Client: Which surface does the binder cover on this target, a bacterial DUF2769 domain-containing protein?

Target sequence: MPKVAFSKENIGKCLCGECPVQVQSTCAKEKYAEAQKVQGMPTPEQVPGLYCSSGKATCQDLRWVEHCLCPGCLVWAENSLKTNHYCSRGSADQSE

Starting binder, a 78-residue minibinder: DDVEVRLLRNHWRYKRTLSPRAFRRMLRLFRRFRRRPSERNLRAVKRASSRSLFALVVALLKRRFGSAFIERLVRAVQ

This is the structural model for those sequences.
């Protein structure tokens, strides 16, 4: 089982949508718009977030130099995560 | 029991961008904003925060008060 479950609960807790690394990405904005149309459980490819669960972001326009919010995220705290920048490094299973 | 304060403390411990005294002052101002949301009170939090910590403050406040309201205040204090 992955260290962080890919669930609607964790998607809702995830701060990636507000994270400076991602907030100005046109790619992520488009994924957010399309994700709002998904009924039921979205796939990891449809969610621009929860990278600590699903692995590296596929969007190519993230700003890696910006301030990562992961240490202040409830998902990070609840799952005893240790690092950050999962969007560029991979899931917690891959990078920790 | 205050989840938002816990998350701010976790971030602060990880980054260590403020002294313990400065961080406690920032928390007092954060709590003041929660009681009385306003441009003036948000500006006080911003001035007491590091850039990274303020980014987290804004993310948490958007969750509590709604994105549109907080974005308007953030624009006013930039």
């Amino acid at each position: 089982m992955p260290k962080v479950a890919f669930s609607k609960e964790n998607i809702g807790k995830c701060l990636c949508g507000e994270c400076p690394v991602q907030v100005q990405s046109t790619c992520a904005k488009e994924k957010y718009a399309e994700a709002q149309k998904v009924q039921g459980m979205p796939t990891p490819e449809q969610v621009p977030g929860l990278y600590c669960s699903s692995g590296k972001a596929t969007c190519q326009d993230l700003r890696w130099v910006e301030h990562c919010l992961c240490p202040g995220c409830l998902v990070w705290a609840e799952n005893s995560l240790k690092t950050n920048h999962y969007c560029s490094r991979g899931s917690a299973d891959q990078s920790e | 029991d205050d989840v938002e304060v816990r998350l701010l403390r976790n971030h602060w411990r990880y980054k260590r961008t403020l002294s313990p005294r400065a961080f406690r002052r920032m928390l007092r101002l954060f709590r003041r904003f929660r009681r009385r949301p306003s441009e003036r009170n948000l500006r006080a939090v911003k001035r007491a925060s590091s850039r990274s910590l303020f980014a987290l403050v804004v993310a948490l406040l958007k969750r509590r008060f709604g994105s549109a309201f907080i974005e308007r205040l953030v624009r006013a204090v930039q």

Consultant: Its first and fourth helices cover the target's loop around Pro71 and Gly72, nearby Leu74 and Trp76, and the stretch from Gly12 to Pro20. Every structure and effect on binding here comes from computation, not experiment.

Client: Take the binder's Leu7 to Ala, Tyr14 to Phe and Leu56 to Ile. Both leucines sit against target Gly72, Leu7 also against Leu74, while Tyr14 contacts Pro71 and Trp76 and hydrogen-bonds to Asn84. Is this a poorer binder?

Consultant: Yes, it is predicted to be much poorer. Ala7 loses target Leu74, and Phe14 loses Trp76 and, lacking a hydroxyl, the bond to Asn84. Either loss could matter.

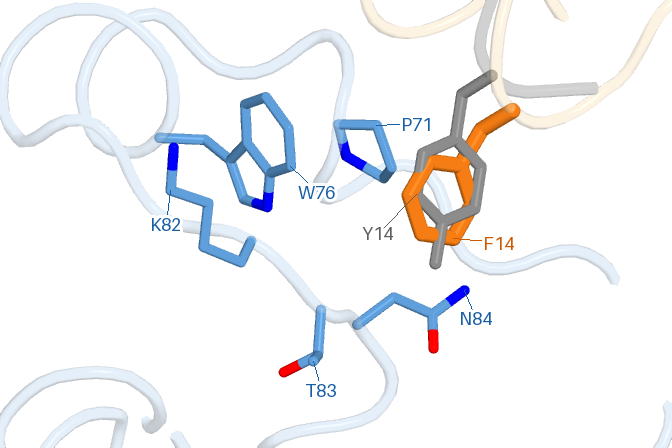
Tyr14 to Phe near target Pro71, Trp76 and Asn84, with the old side chain gray, the new one orange and target residues blue. Here and below, any dashes link polar atoms that lie close in one sampled model; the text goes by what most predictions agree on, which may be fewer bonds.

Client: What happens to complex formation with Val3 to Ile, Ala55 to Thr and Leu56 to Ile? Val3 grazes target Leu74, Ala55 rests on Pro20, and Leu56 on Gly72.

Consultant: It is predicted to be strongly disfavoured. Ile3 meets target Leu74, but Thr55 shifts to Leu69 and Ile56 only skims Gly72. Branching near the backbone may suit the fourth helix poorly.

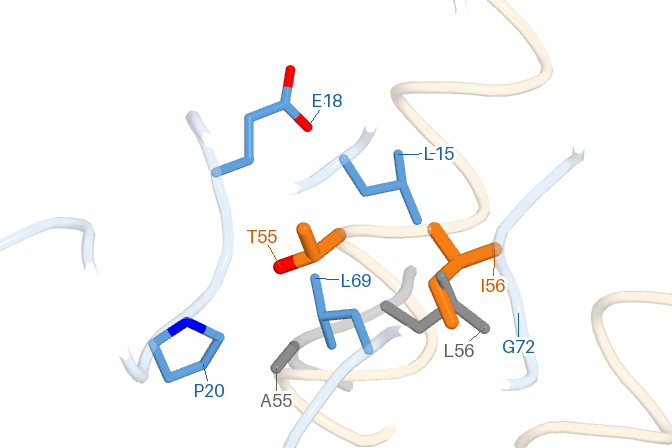
Leu56 to Ile and Ala55 to Thr, with target Pro20, Leu69 and Gly72.

Client: How would Leu7 to Thr, Asn10 to Asp and Leu56 to Ala change engagement? The leucines cover target Gly72, and Asn10 brushes Pro71 and Ala77.

Consultant: Predicted engagement weakens sharply, and no reliable binding arrangement emerges. Shrinking both leucines probably removes hydrophobic cover, though Asp10 may contribute.

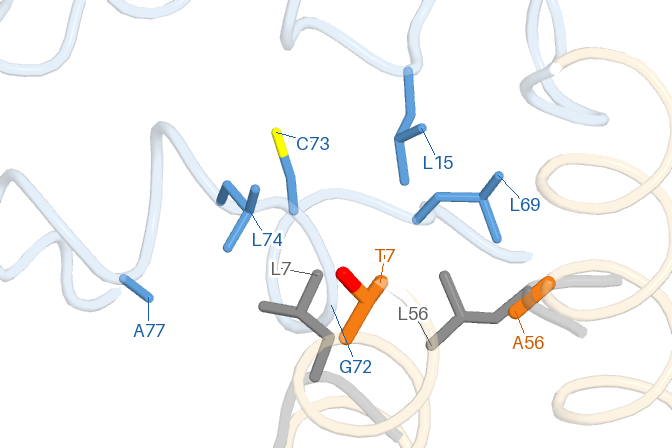
Leu7 to Thr and Leu56 to Ala around target Gly72 and Leu74.

Client: Does Val3 to Glu, at that light contact with target Leu74, make a better binder?

Consultant: No, a worse one in the prediction. Glu3 lies against target Leu74, where a charge probably gains little from a greasy neighbour.

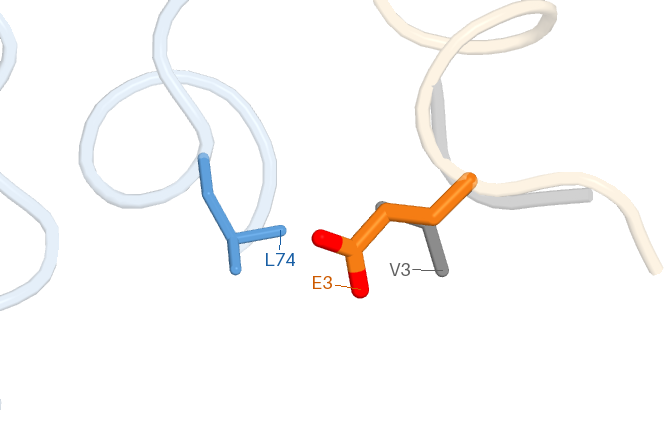
Val3 to Glu beside target Leu74.

Client: Is a design with Leu7 to Pro, changing the residue over target Gly72 and Leu74, a poorer binder?

Consultant: Yes, far poorer by prediction, with no dependable placement. Proline probably distorts the first helix while removing leucine's reach.

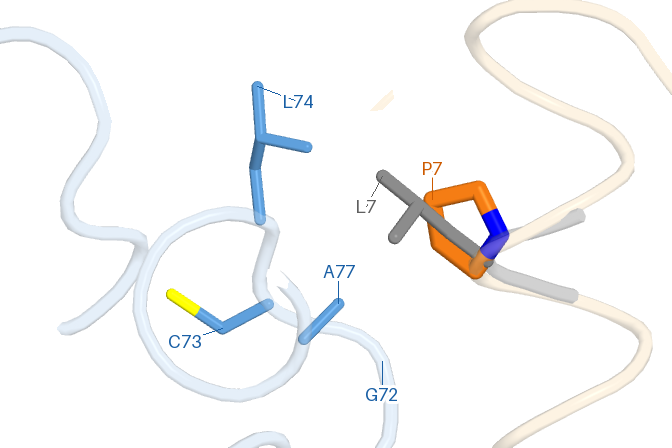
Leu7 to Pro, overlaid on the earlier design's pose, near target Gly72 and Leu74.

Client: How does complex formation fare with Leu7 to Trp, Tyr14 to Phe and Ser52 to Lys? The old residues meet target Gly72 and Leu74, Pro71, Trp76 and Asn84, and His67, respectively.

Consultant: It is expected to suffer greatly, and the binder's position is uncertain. Tryptophan may be too bulky here, but the swaps cannot be separated.

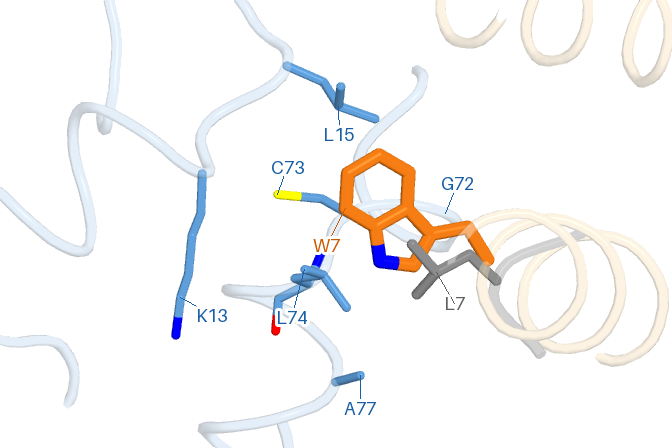
Leu7 to Trp near target Gly72, Leu74 and Ala77.

Client: What about engagement with Leu7 to Ala, Ala59 to Arg and Arg63 to Lys? Leu7 covers target Gly72 and Leu74, Ala59 contacts Glu18, and Arg63 hydrogen-bonds to the backbone of Gly12 and Cys14.

Consultant: Modelled engagement drops steeply, without a trustworthy pose. Among other possibilities, lysine may fail to reproduce arginine's spread of hydrogen bonds.

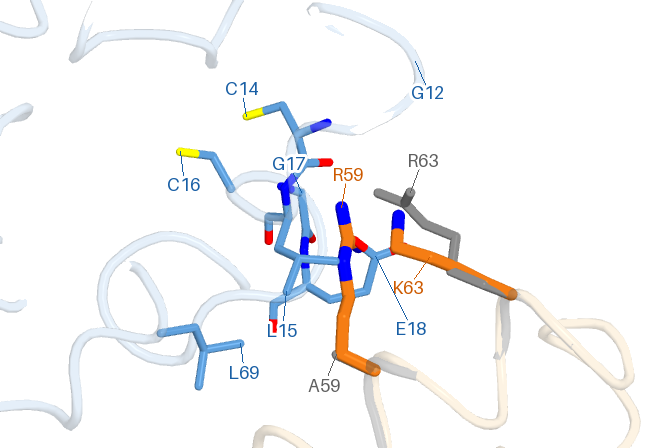
Ala59 to Arg and Arg63 to Lys, overlaid on the earlier pose, near target Gly12, Cys14 and Glu18.

Client: Does His11 to Phe improve the binder? This first-helix histidine only skims target Cys68, Pro71 and Gly72.

Consultant: Yes, it is predicted to, and this becomes the best design so far. Phe11 settles against target Leu69, Pro71 and Gly72, although the binder's Ala55 loosens from Pro20. A nonpolar ring probably suits this hydrophobic patch better than polar histidine.

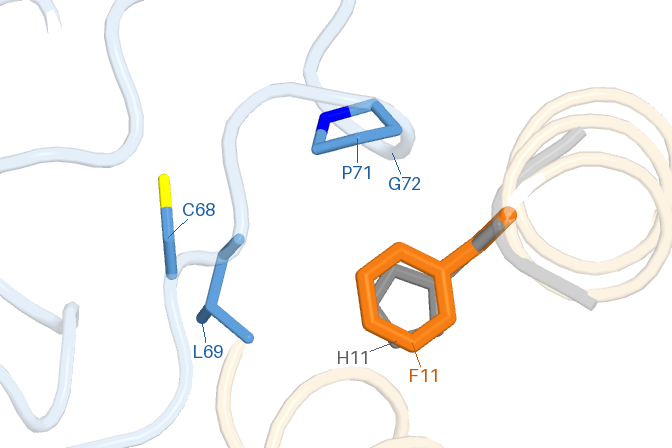
His11 to Phe beside target Leu69, Pro71 and Gly72.

Client: Keeping Phe11, do Lys15 to Pro, Ala55 to Met and Lys62 to Met give a poorer binder? Lys15 grazes target Cys68, Ala55 grazes Pro20 and Leu69, and Lys62 forms a salt bridge with Glu18.

Consultant: Yes, a much poorer one is predicted, with no clear docking. Proline may disturb the first helix, and Met62 cannot pair with a charge.

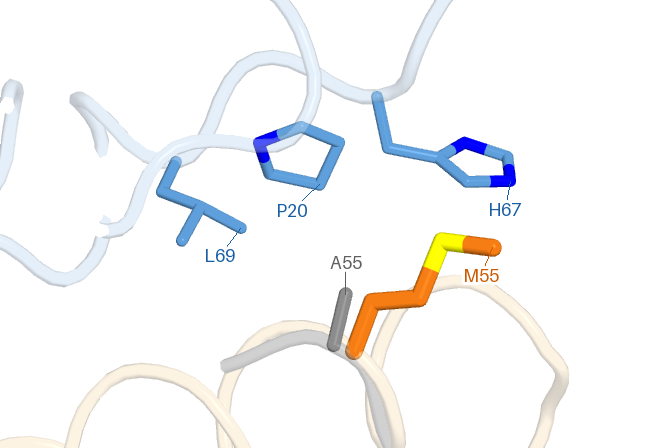
Ala55 to Met, overlaid on the earlier pose, near target Pro20 and Leu69.

Client: What is the outlook for the complex with Leu7 to Phe, Phe11 to Gly and Leu56 to Ala? All the old residues contact target Gly72.

Consultant: Its formation is predicted to be heavily disfavoured, and no convincing arrangement appears. Gly11 and Ala56 strip away hydrophobic bulk that Phe7 presumably cannot replace.

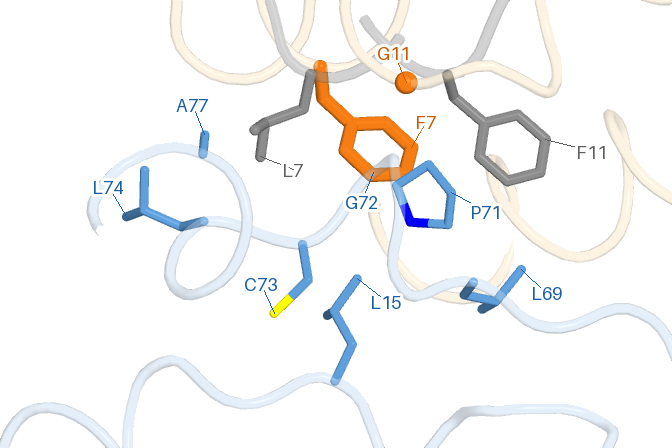
Leu7 to Phe and Phe11 to Gly, overlaid on the earlier pose, around target Pro71, Gly72 and Leu74.

Client: How does Asn10 to Asp alone affect engagement? Asn10 only brushes target Pro71 and Ala77.

Consultant: Computed engagement weakens greatly. Asp10 still grazes target Pro71, so the contacts do not explain the size of the loss. Charge may be unwelcome here.

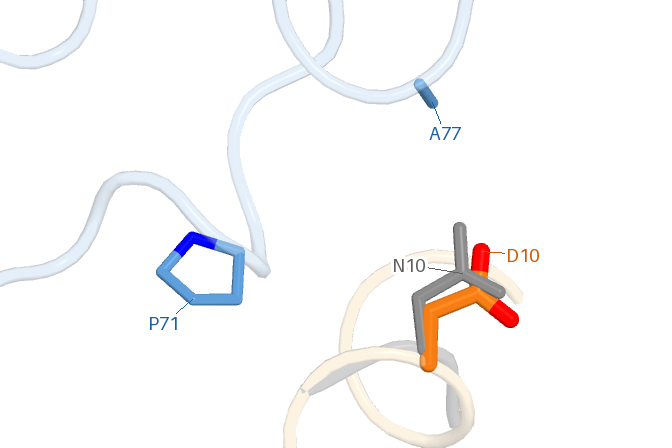
Asn10 to Asp near target Pro71 and Ala77.

Client: Do Leu7 to Glu, Asn10 to Lys and Tyr14 to Trp make a better binder? Leu7 covers target Gly72 and Leu74, Asn10 skims Pro71 and Ala77, and Tyr14 meets Pro71, Trp76 and Asn84.

Consultant: No, a far worse one is predicted, with no settled pose. New charges facing a nonpolar surface are plausible culprits, and Trp14 cannot be judged separately.

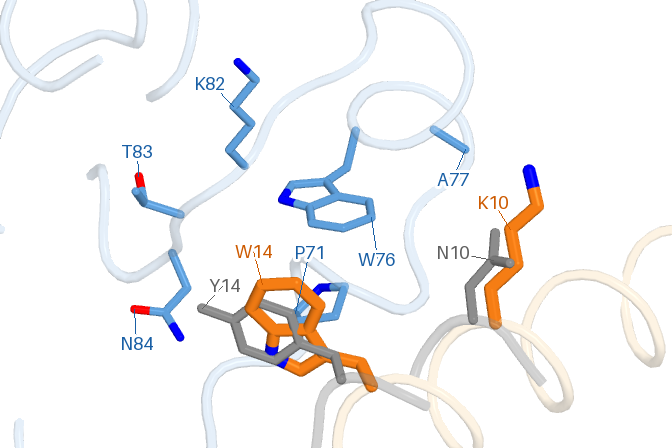
Tyr14 to Trp and Asn10 to Lys near target Pro71, Trp76 and Asn84.

Client: Is the binder poorer with Phe11 to Asn, replacing the ring on target Leu69, Pro71 and Gly72?

Consultant: Yes, predicted binding is poorer. Asn11 hardly reaches target Pro71 and Gly72, and the binder's Tyr14 loses its bond to Asn84. As with histidine, a polar side chain seems to cover this patch less well.

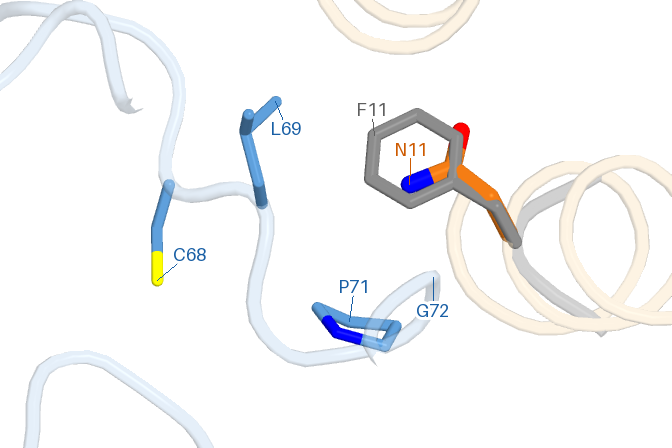
Phe11 to Asn beside target Leu69, Pro71 and Gly72.

Client: What does Tyr14 to Met do to complex formation? Tyr14 lies against target Pro71 and Trp76 and bonds to Asn84.

Consultant: The prediction disfavours it. Met14 keeps target Pro71 and adds Thr83, but loses Trp76 and the hydrogen bond. A flexible chain probably fills this site less well than a ring.

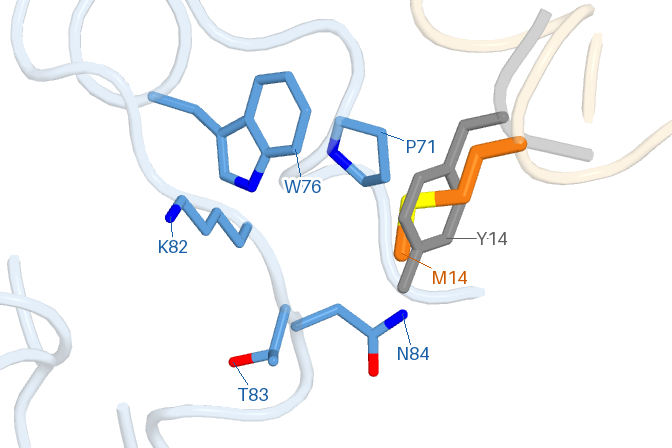
Tyr14 to Met among target Pro71, Trp76, Thr83 and Asn84.

Client: How would Leu56 to Val, at the fourth helix's contact with target Gly72, alter engagement?

Consultant: It weakens predicted engagement considerably. Val56 contacts target Leu69 instead of Gly72. Glycine leaves backbone exposed, and leucine's length and shape seem suited to covering it.

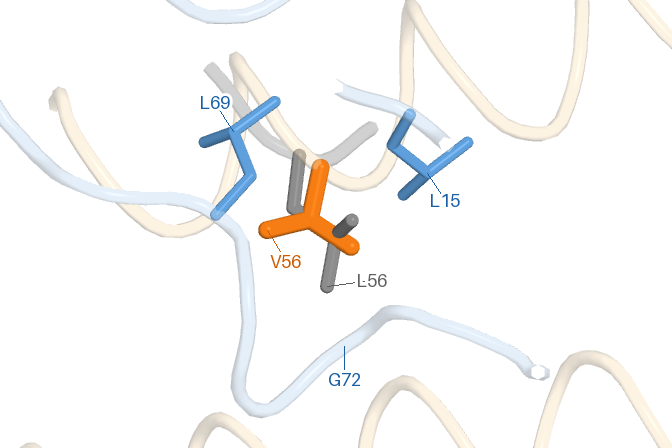
Leu56 to Val near target Leu69 and Gly72.

Client: Do Tyr14 to Trp, Lys15 to Tyr and Ser38 to Thr improve the binder? Tyr14 meets target Pro71, Trp76 and Asn84, Lys15 grazes Cys68, and Ser38, in a loop, has no lasting contact.

Consultant: Yes, by prediction, and all three carry forward with Phe11 as the best design so far. Trp14 spans target Pro71, Trp76, Thr83 and Asn84. Tyr15 lies against His67 and Pro71 and hydrogen-bonds to Asn84 and the Cys68 backbone. The binder's Arg51 also pairs with target Glu66, and its Ser52 bonds to His67. Thr38 stays off the interface, so the rings probably matter most, though no swap is isolated.

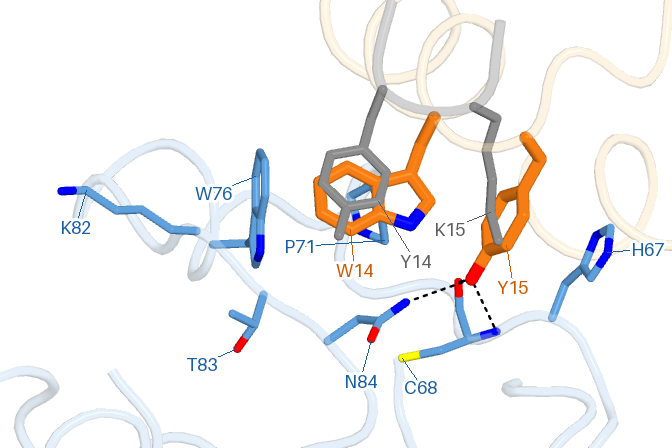
Tyr14 to Trp and Lys15 to Tyr among target His67, Cys68, Pro71, Trp76 and Asn84.

Client: From there, do Asn10 to Lys, Thr17 to His and Ala59 to Leu give a poorer binder? Asn10 skims target Pro71 and Trp76, the loop residue Thr17 skims His67, and Ala59 rests on Leu15 and Glu18.

Consultant: Yes, much poorer in the model. His17 reaches target His67 and Leu59 keeps alanine's partners, but the binder's Tyr15 loses its bond to Asn84. Charge at position 10 or crowding at 59 might be responsible.

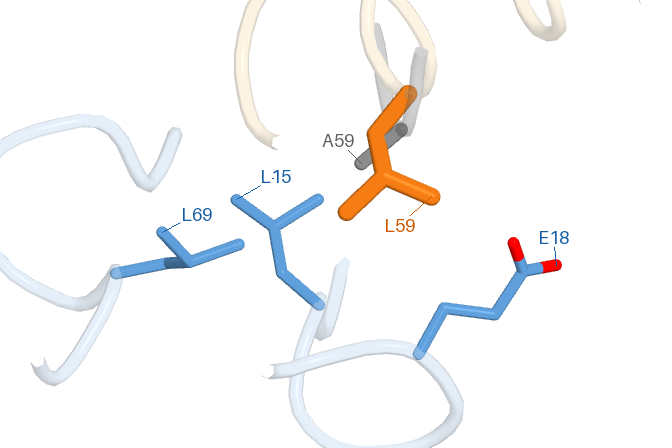
Ala59 to Leu beside target Leu15, Glu18 and Leu69.

Client: How does the complex respond to Val3 to Leu, Leu7 to Lys and Ala55 to Leu? Val3 grazes target Leu74, Leu7 covers Gly72 and Leu74, and Ala55 contacts Pro20.

Consultant: Its formation is predicted to be strongly disfavoured, and the binder sits differently. Lys7 turns to target Lys13 and the Gly12 backbone, while Leu55 leaves Pro20. Losing a hydrophobic anchor may explain the shift.

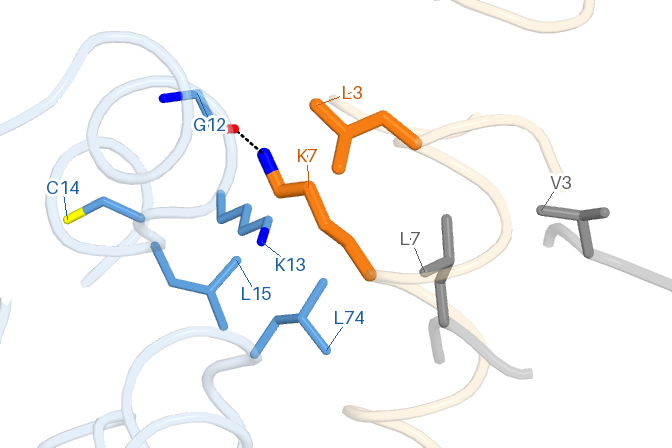
Leu7 to Lys and Val3 to Leu, with the old binder overlaid on the new pose, near target Gly12, Lys13 and Leu74.

Client: How would Leu7 to Phe, Tyr15 to Gln and Arg63 to Leu change engagement? Leu7 covers target Gly72 and Leu74, Tyr15 meets His67, Cys68, Pro71 and Asn84, and Arg63 bonds to Gly12, Cys14 and Glu18.

Consultant: Predicted engagement falls sharply, leaving no credible pose. Removing Tyr15's ring and Arg63's polar group probably weakens separate anchors at once.

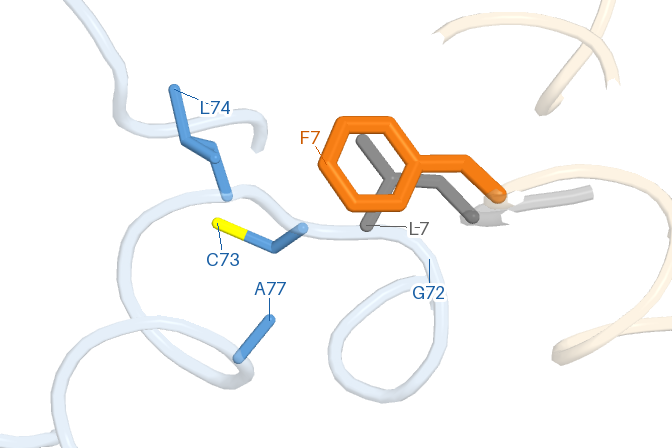
Leu7 to Phe near target Gly72, Leu74 and Ala77.

Client: Which design is best overall?

Consultant: The one with His11 to Phe, Tyr14 to Trp, Lys15 to Tyr and Ser38 to Thr. It is predicted to bind far better than the start, with a confidently modelled interface.

Its sequence: DDVEVRLLRNFWRWYRTLSPRAFRRMLRLFRRFRRRPTERNLRAVKRASSRSLFALVVALLKRRFGSAFIERLVRAVQ

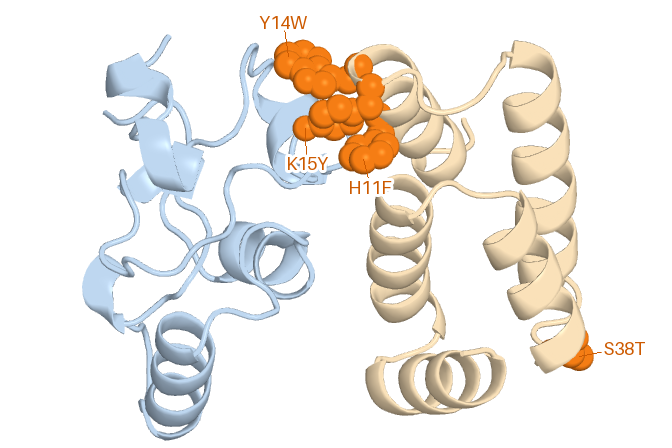
The whole final complex, with the target pale blue, the binder pale orange and the changed side chains as orange spheres.

Client: So what does this target want?

Consultant: The predictions favor hydrophobic cover around its Gly72, from the binder's Leu7, Phe11 and Leu56. Beside these, they favor aromatics at binder positions 14 and 15, tryptophan reaching target Trp76 and tyrosine bonding to Cys68 and Asn84.

On the fourth helix, the best design keeps small alanines at 55 and 59, Ser52 against target His67, Arg51 paired with Glu66, and Lys62 and Arg63 with Glu18. None was swapped alone, so their individual importance is less certain.

The predictions argue against proline in the first helix, acidic residues at binder positions 3 and 10, a polar residue at 11, and shortening Leu56. Every design that replaces Leu7 also fares far worse, though mostly alongside other swaps.